Client: The target is a TagF domain-containing protein from uncultured Tateyamaria sp.

Target sequence: MPRVLLTGFYGKLPRHGDFVSRGLKPGVKRALDQLLTKLATADLPEDGLRASLCFENQMWLALILPSFDAPGRFFPLAVMVPFVDESFQGAEARCKNLSSIAQSATSGARDADELLGALPMLEFGAEMPGVPEAIWTSSTPPTPLAQVLSDISSD

Starting minibinder: SRKEELEEMIWIVQRMIDRLYGYIERKRRRGAAREEGGRIMILYIFILIVILEIKLERLKEELRNQ

Folding the sequences together gives this model.
């Protein structure tokens, strides 16, 4: 914790010729690479897919946007901040701000260092937040991951 | 034994991953993936797959250390 920022990102940005990574521990980065590789073929919302995800016993707020590198190779950008909100409504308000910042980078207006400087520096709380792992968009309510797994198992 | 427990857990997790891929294939064949609800479900399933793949790798590493 003391050696790195508590906020980070991984993926591709138009101002860079290859992958960019800032502020993520190797385990979190590895998990994101696996996730983004699967999502690279999906239609992501332009303002980002939101997720609350538990990695390494900490809850992250993730925002995942469509993106590409300078040569034009498509691959998403994931922005990761500590989940600090008490509710999904509060988290979504934060995601609207993060989305505006992240889109300035995926549009090419900011490079990776400018993106890092614009993101909020947050710390994980002493306790896990009371919200489950879930995904949502700006237009759809959060769906807990456990609910999907239960629905699939019953099928 | 611990080895037998790990082997069983690995098998279970692998089966769950396979079922999730099967759901993605079924959703895509039906065309359900083209609507926003279906697109979000597919993204949800991809996230679940990654979480399970991470768990699977941890189990396999522990098995190698037995």
């Amino acid at each position: 914790m003391p050696r790195v920022l508590l906020t980070g990102f991984y993926g591709k940005l138009p101002r860079h010729g290859d992958f960019v990574s800032r502020g993520l521990k190797p385990g979190v980065k590895r998990a994101l690479d696996q996730l983004l590789t699967k999502l690279a073929t999906a239609d992501l919302p332009e303002d980002g897919l939101r997720a609350s995800l538990c990695f390494e016993n900490q809850m992250w707020l993730a925002l995942i946007l469509p993106s590409f590198d300078a040569p034009g190779r498509f691959f998403p950008l994931a922005v990761m901040v500590p989940f600090v909100d008490e509710s999904f409504q509060g988290a979504e308000a934060r995601c609207k701000n993060l989305s505006s910042i992240a889109q300035s980078a995926t549009s090419g207006a900011r490079d990776a260092d400018e993106l890092l400087g614009a993101l909020p520096m947050l710390e994980f709380g002493a306790e896990m937040p009371g919200v489950p792992e879930a995904i949502w968009t700006s237009s759809t309510p959060p769906t807990p991951l456990a609910q999907v797994l239960s629905d699939i198992s019953s099928d | 034994s611990r080895k037998e427990e790990l082997e069983e857990m690995i098998w279970i997790v692998q089966r769950m991953i396979d079922r999730l891929y099967g759901y993605i294939e079924r959703k895509r064949r039906r065309g359900a993936a083209r609507e926003e609800g279906g697109r979000i479900m597919i993204l949800y399933i991809f996230i679940l797959i990654v979480i399970l793949e991470i768990k699977l790798e941890r189990l396999k590493e522990e098995l190698r250390n037995q």

Consultant: Every structure and binding effect I describe is a computed prediction, not a measurement.

Client: How would you tag the variant that changes binder leucine 43 to methionine: better, worse or tie?

Consultant: A predicted tie, so the starting design remains the parent, the one each mutation is made in and compared with. Binder Leu43, on helix 2, rests against the target's Leu44 and Leu49. The flexible methionine also reaches target Leu39, Ala42 and Pro45, while binder Ile47 loses target Leu145. The wider reach brings no net benefit.

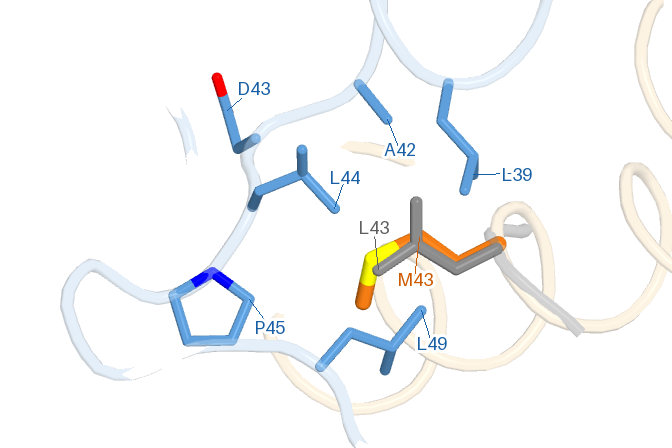
Binder leucine 43 (gray) to methionine (orange), with target residues in blue, including Leu39, Leu44 and Leu49. Dashes in these pictures mark polar contacts in a single prediction; some don't hold up in repeat predictions, and the text doesn't count them.

Client: Does changing isoleucine 40 to asparagine gain or lose affinity?

Consultant: Neither; predicted affinity is about the same, and the parent stays. Binder Ile40 only grazes the target's loop residues Thr137 and Thr140, and asparagine just brushes Thr140. So marginal a position probably has little need to be hydrophobic.

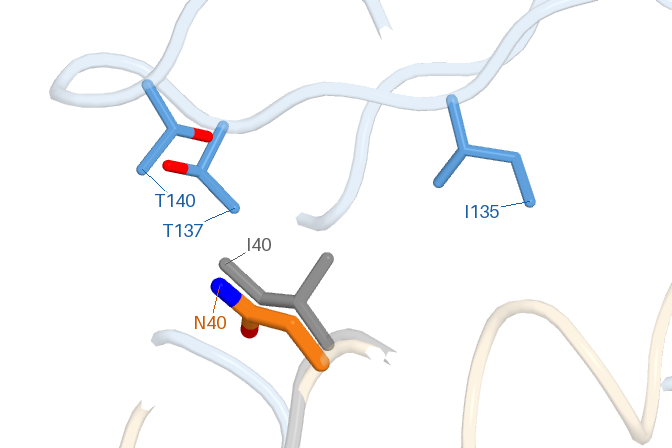
Isoleucine 40 to asparagine, with target Ile135, Thr137 and Thr140.

Client: What do you predict for target engagement with phenylalanine 46 to glutamine?

Consultant: Probably no change, so phenylalanine stays. Its ring lies against Lys38 and Leu39 on a target helix, whereas glutamine finds no lasting contact. Among other shifts, binder Ile47 picks up target Leu39 and binder Ile51 meets target Leu53, which may compensate.

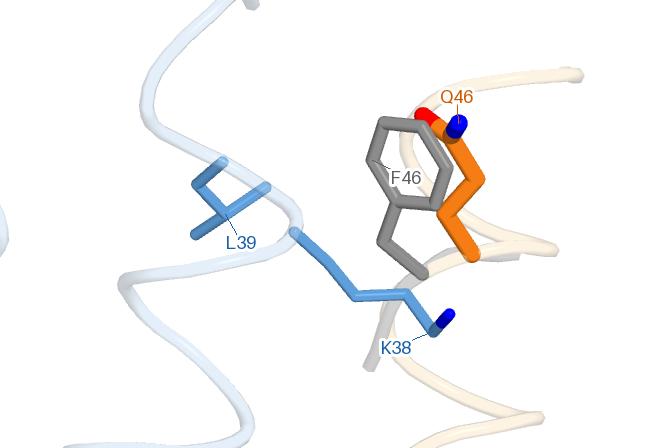
Phenylalanine 46 to glutamine, with target Lys38 and Leu39.

Client: My colleague thinks the isoleucine 47 to valine variant binds more poorly than the parent. Is that true?

Consultant: No, it is predicted to bind more strongly, and it becomes the parent. Binder Ile47 sits among the target's Leu35, Ile135 and Leu145. Valine, one carbon smaller, keeps the first two. Meanwhile binder Tyr44 gains a hydrogen bond to target Thr140, and binder Ile51 reaches target Phe55. Less bulk here may let the rest of helix 2 settle more comfortably.

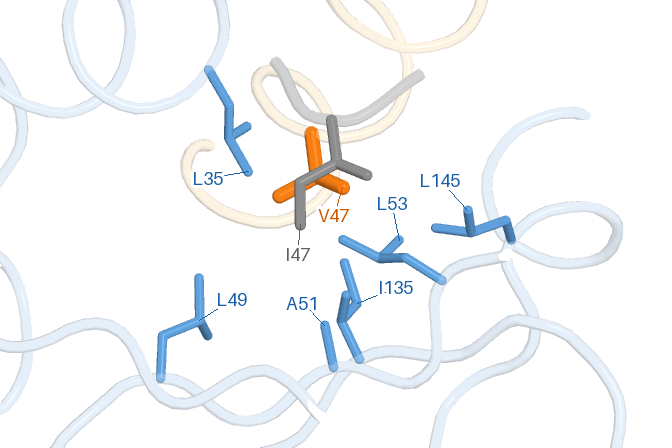
Isoleucine 47 to valine, with target residues including Leu35, Ile135 and Leu145.

Client: Better, worse or tie for isoleucine 54 to methionine?

Consultant: A tie in the predictions, so isoleucine stays. Binder Ile54 touches target Ala31, and methionine keeps that contact while extending to target Phe55. Either hydrophobic side chain seems adequate at this end of the interface.

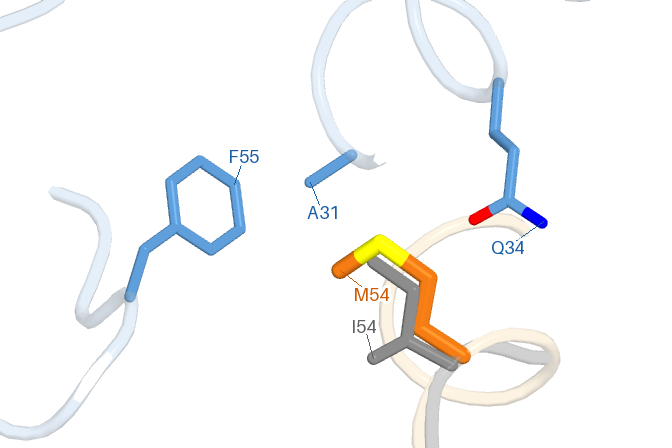
Isoleucine 54 to methionine, with target Ala31, Gln34 and Phe55.

Client: Is affinity gained or lost with valine 50 to isoleucine?

Consultant: The variant loses predicted affinity and is set aside. Binder Val50 faces Gln34, Leu35 and Lys38 on the target helix. Isoleucine trades Gln34 for Leu39, and the binder's Tyr44, Val47 and Ile51 come away from target Val148, Leu35 and Phe55, respectively. The extra carbon may wedge the helices apart, at a cost that a new salt bridge from binder Lys55 to target Glu133 does not repay.

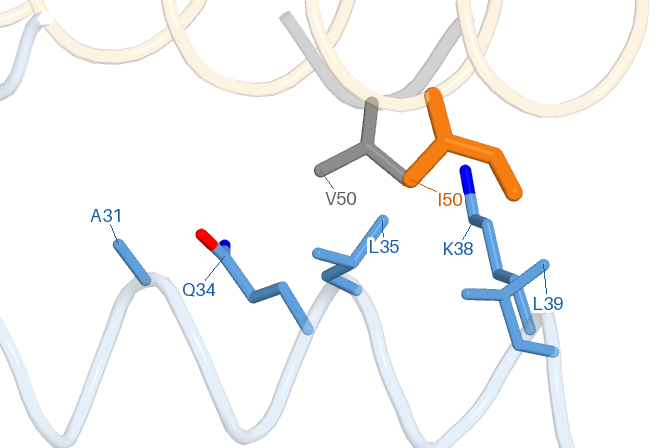
Valine 50 to isoleucine, with target residues including Gln34, Leu35, Lys38 and Leu39.

Client: What would valine 50 to alanine do to engagement?

Consultant: Stronger engagement is predicted, and this variant becomes the parent. Alanine gives up target Gln34 but still touches Leu35 and Lys38. Binder Ile54 takes over Gln34, and binder Val47 replaces Phe46 against target Leu39. A lone methyl group probably suits the close approach of the two helices, and alanine also favors a helical backbone more than valine does.

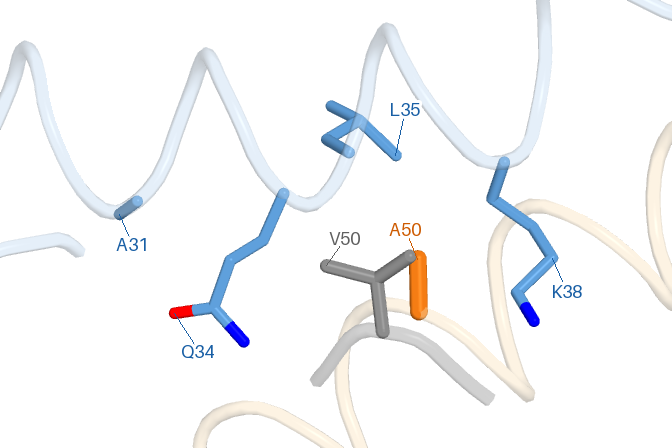
Valine 50 to alanine, with target Ala31, Gln34, Leu35 and Lys38.

Client: Would phenylalanine 46 to asparagine weaken binding, as my colleague suspects?

Consultant: No, predicted binding is comparable, and the parent is unchanged. In this parent, Phe46 leans only on target Lys38. The small, polar asparagine merely skims Lys38 and Leu39, which suggests that the ring contributes little overall.

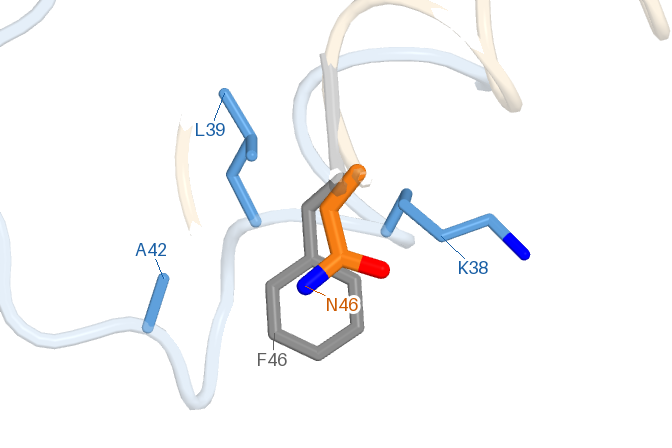
Phenylalanine 46 to asparagine, with target Lys38, Leu39 and Ala42.

Client: Which tag fits glutamate 53 to asparagine: better, worse or tie?

Consultant: Worse, by a large predicted margin, so glutamate stays. Binder Glu53 forms a salt bridge with target Lys38. Asparagine is shorter and uncharged and has no stable partner, and the binder's Phe46 and Ile49 lose their hold on Lys38 too. The charge pair may both attract the lysine and position its carbon chain for those neighbors.

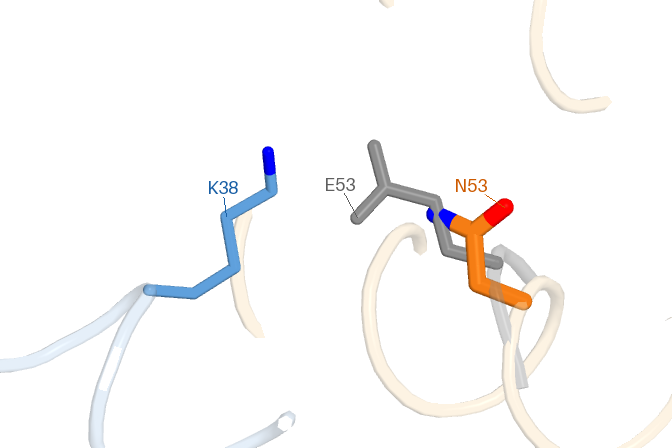
Glutamate 53 to asparagine, with target Lys38.

Client: Does glutamate 57 to alanine raise or lower affinity?

Consultant: Neither; computed affinity is essentially unchanged, and the parent stands. Binder Glu57 hardly reaches target Gln34, and alanine makes no consistent contact. Although only a helical turn from Glu53, this glutamate has no salt bridge with the target to lose.

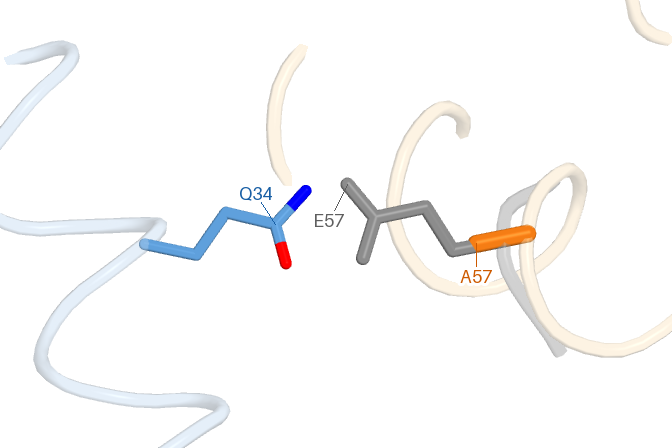
Glutamate 57 to alanine, with target Gln34.

Client: How should alanine 50 to leucine affect engagement?

Consultant: Far weaker engagement is expected, so alanine is kept. Binder Ala50 tucks against target Leu35 and Lys38. With leucine, no reliable bound arrangement emerges, so I cannot describe its contacts. Crowding is a reasonable inference, since alanine does better than valine here, and valine better than isoleucine.

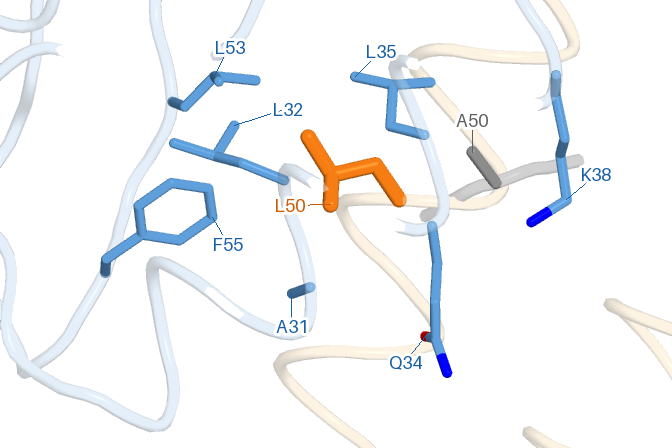
Alanine 50 to leucine, with target residues including Ala31, Leu35 and Lys38.

Client: My colleague expects poorer binding from tyrosine 44 to tryptophan. What is your opinion?

Consultant: The predictions agree: binding is much poorer, and tyrosine stays. Binder Tyr44 nestles against target Leu49, Ile135, Thr143 and Val148 and hydrogen bonds to Thr140. Tryptophan loses Leu49 and that bond, spreading to target Glu133, Ala134 and Leu145 and bonding to the backbone of Thr143. The binder's Met16, Leu43 and Val47 also lose target Leu149, Leu44 and Ile135, respectively. The larger ring seems to find room at the expense of the surrounding fit.

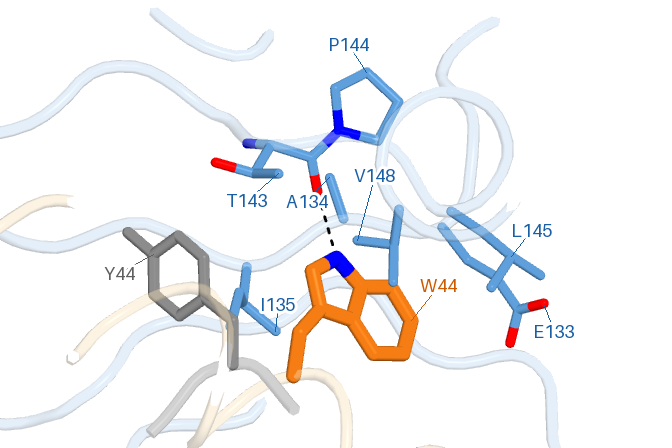
Tyrosine 44 to tryptophan, with target residues including Ile135, Thr143 and Val148.

Client: Is tyrosine 23 to valine better, worse or a tie?

Consultant: A computed tie, leaving the parent as it is. Binder Tyr23, on helix 1, touches target Ile152 and Asp155 and hydrogen bonds to the latter. Valine retains only Ile152. Asp155 ends the target sequence and may be mobile and exposed to water, which would make a bond to it worth little.

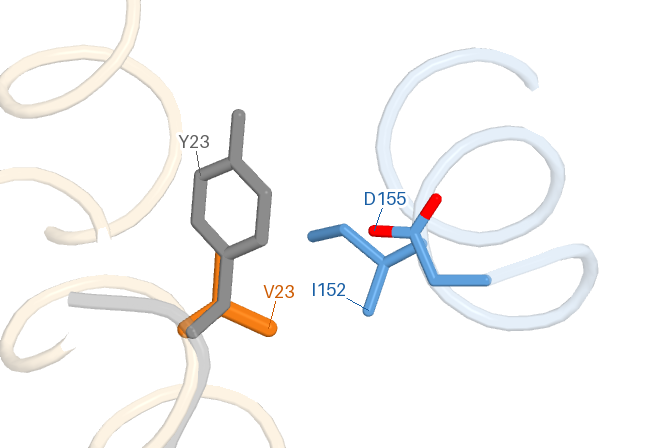
Tyrosine 23 to valine, with target Ile152 and Asp155.

Client: Tell me whether glutamate 57 to asparagine gains or loses affinity.

Consultant: Neither, as modelled, so the mutation is not kept. Both side chains make only glancing contact with target Gln34. Together with the alanine variant, this suggests that the charge at binder position 57 matters little.

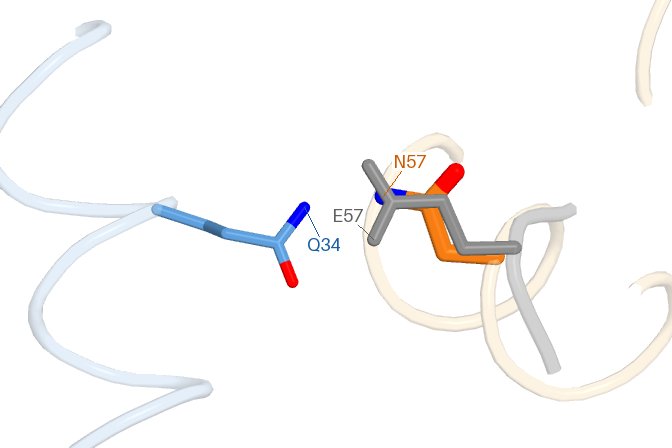
Glutamate 57 to asparagine, with target Gln34.

Client: What consequence for engagement do you predict from phenylalanine 46 to leucine?

Consultant: Probably stronger engagement, making this variant the parent. Binder Phe46 touches only target Lys38, while leucine lies against both Lys38 and Leu39. A compact, branched side chain may fit this surface better than a rigid ring. That would also explain why phenylalanine has no advantage over glutamine or asparagine.

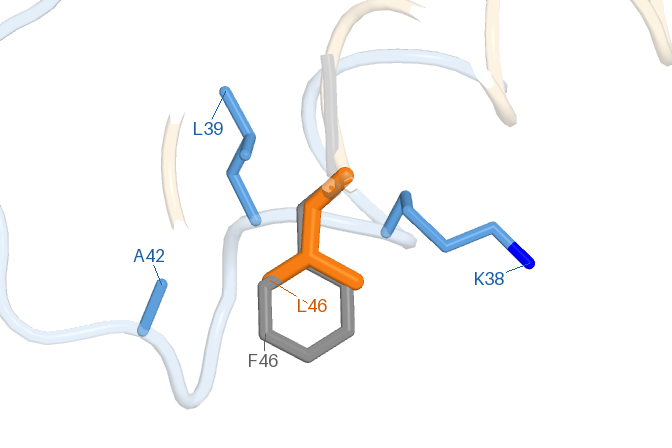
Phenylalanine 46 to leucine, with target Lys38, Leu39 and Ala42.

Client: Does the leucine 43 to tyrosine variant bind more poorly, as my colleague believes?

Consultant: No, modelled binding is comparable, and leucine stays. In this parent, Leu43 touches only target Leu44. Tyrosine adds target Ala42, Asp43, Pro45 and Leu49, with a hydrogen bond to the Asp43 backbone. However, binder Tyr44 loses its bond to target Thr140, and binder Ala50 leaves target Lys38. These and other shifts appear to cancel out.

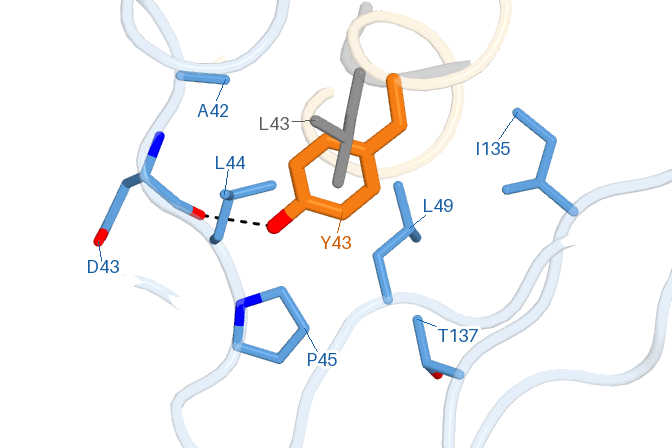
Leucine 43 to tyrosine, with target residues including Asp43, Leu44, Pro45 and Leu49.

Client: How do you tag leucine 48 to tryptophan: better, worse or tie?

Consultant: Worse, by prediction, so leucine remains. Binder Leu48 rests on Val148 and Leu149 in a target helix. Tryptophan instead lies against target Glu133, Ala134, Ile135, Pro144 and Leu145. The binder's Arg19 and Leu20 pick up Leu149, but its Tyr21 and Leu46 lose target Lys38, and its Ile45 loses target Ile152. Accommodating the ring probably shifts the binder on the target.

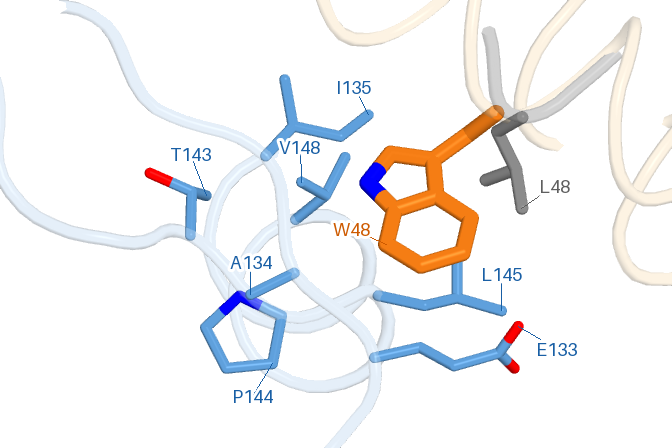
Leucine 48 to tryptophan, with target residues including Glu133, Ile135 and Leu145.

Client: Which design is best overall?

Consultant: The one combining isoleucine 47 to valine, valine 50 to alanine and phenylalanine 46 to leucine. It is predicted to bind far better than the starting design, and its interface is modelled with confidence.

Its sequence: SRKEELEEMIWIVQRMIDRLYGYIERKRRRGAAREEGGRIMILYILVLIAILEIKLERLKEELRNQ

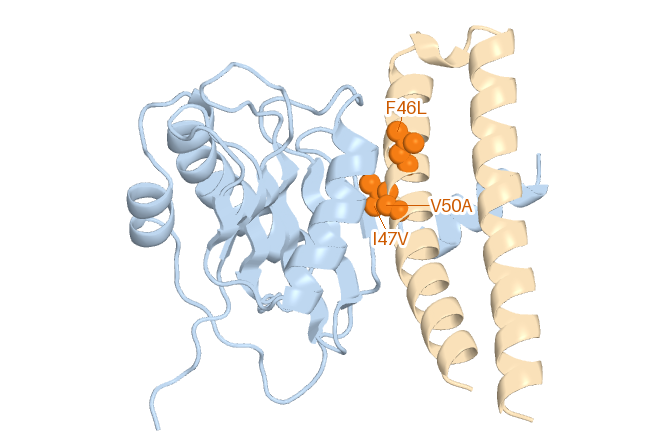
The whole final complex, with the target pale blue, the binder pale orange and the mutated binder side chains Leu46, Val47 and Ala50 as orange spheres.

Client: What does this target want from a binder?

Consultant: The predictions favor a closely fitting hydrophobic face on binder helix 2. That means leucine at 46 against target Lys38 and Leu39, valine at 47 against target Leu35, Leu39 and Ile135, and a small alanine at 50 against target Leu35 and Lys38. They also favor tyrosine at 44, lying against target Ile135 and bonding to Thr140, leucine at 48 on target Val148 and Leu149, and a negatively charged glutamate at 53 paired with target Lys38.

Helix 1 lends support, with binder Met16 and Leu20 covering target Leu149 and Ile152, and binder Tyr21 bonding to Lys38, though no variant tests those three. Binder positions 23, 40, 43, 54 and 57 tolerate the substitutions tried without improving.

The predictions argue against bulk at binder position 50, tryptophan at 44 or 48, and losing the salt bridge at 53. They favor side chains that let their neighbors stay seated over larger ones that simply touch more of the target.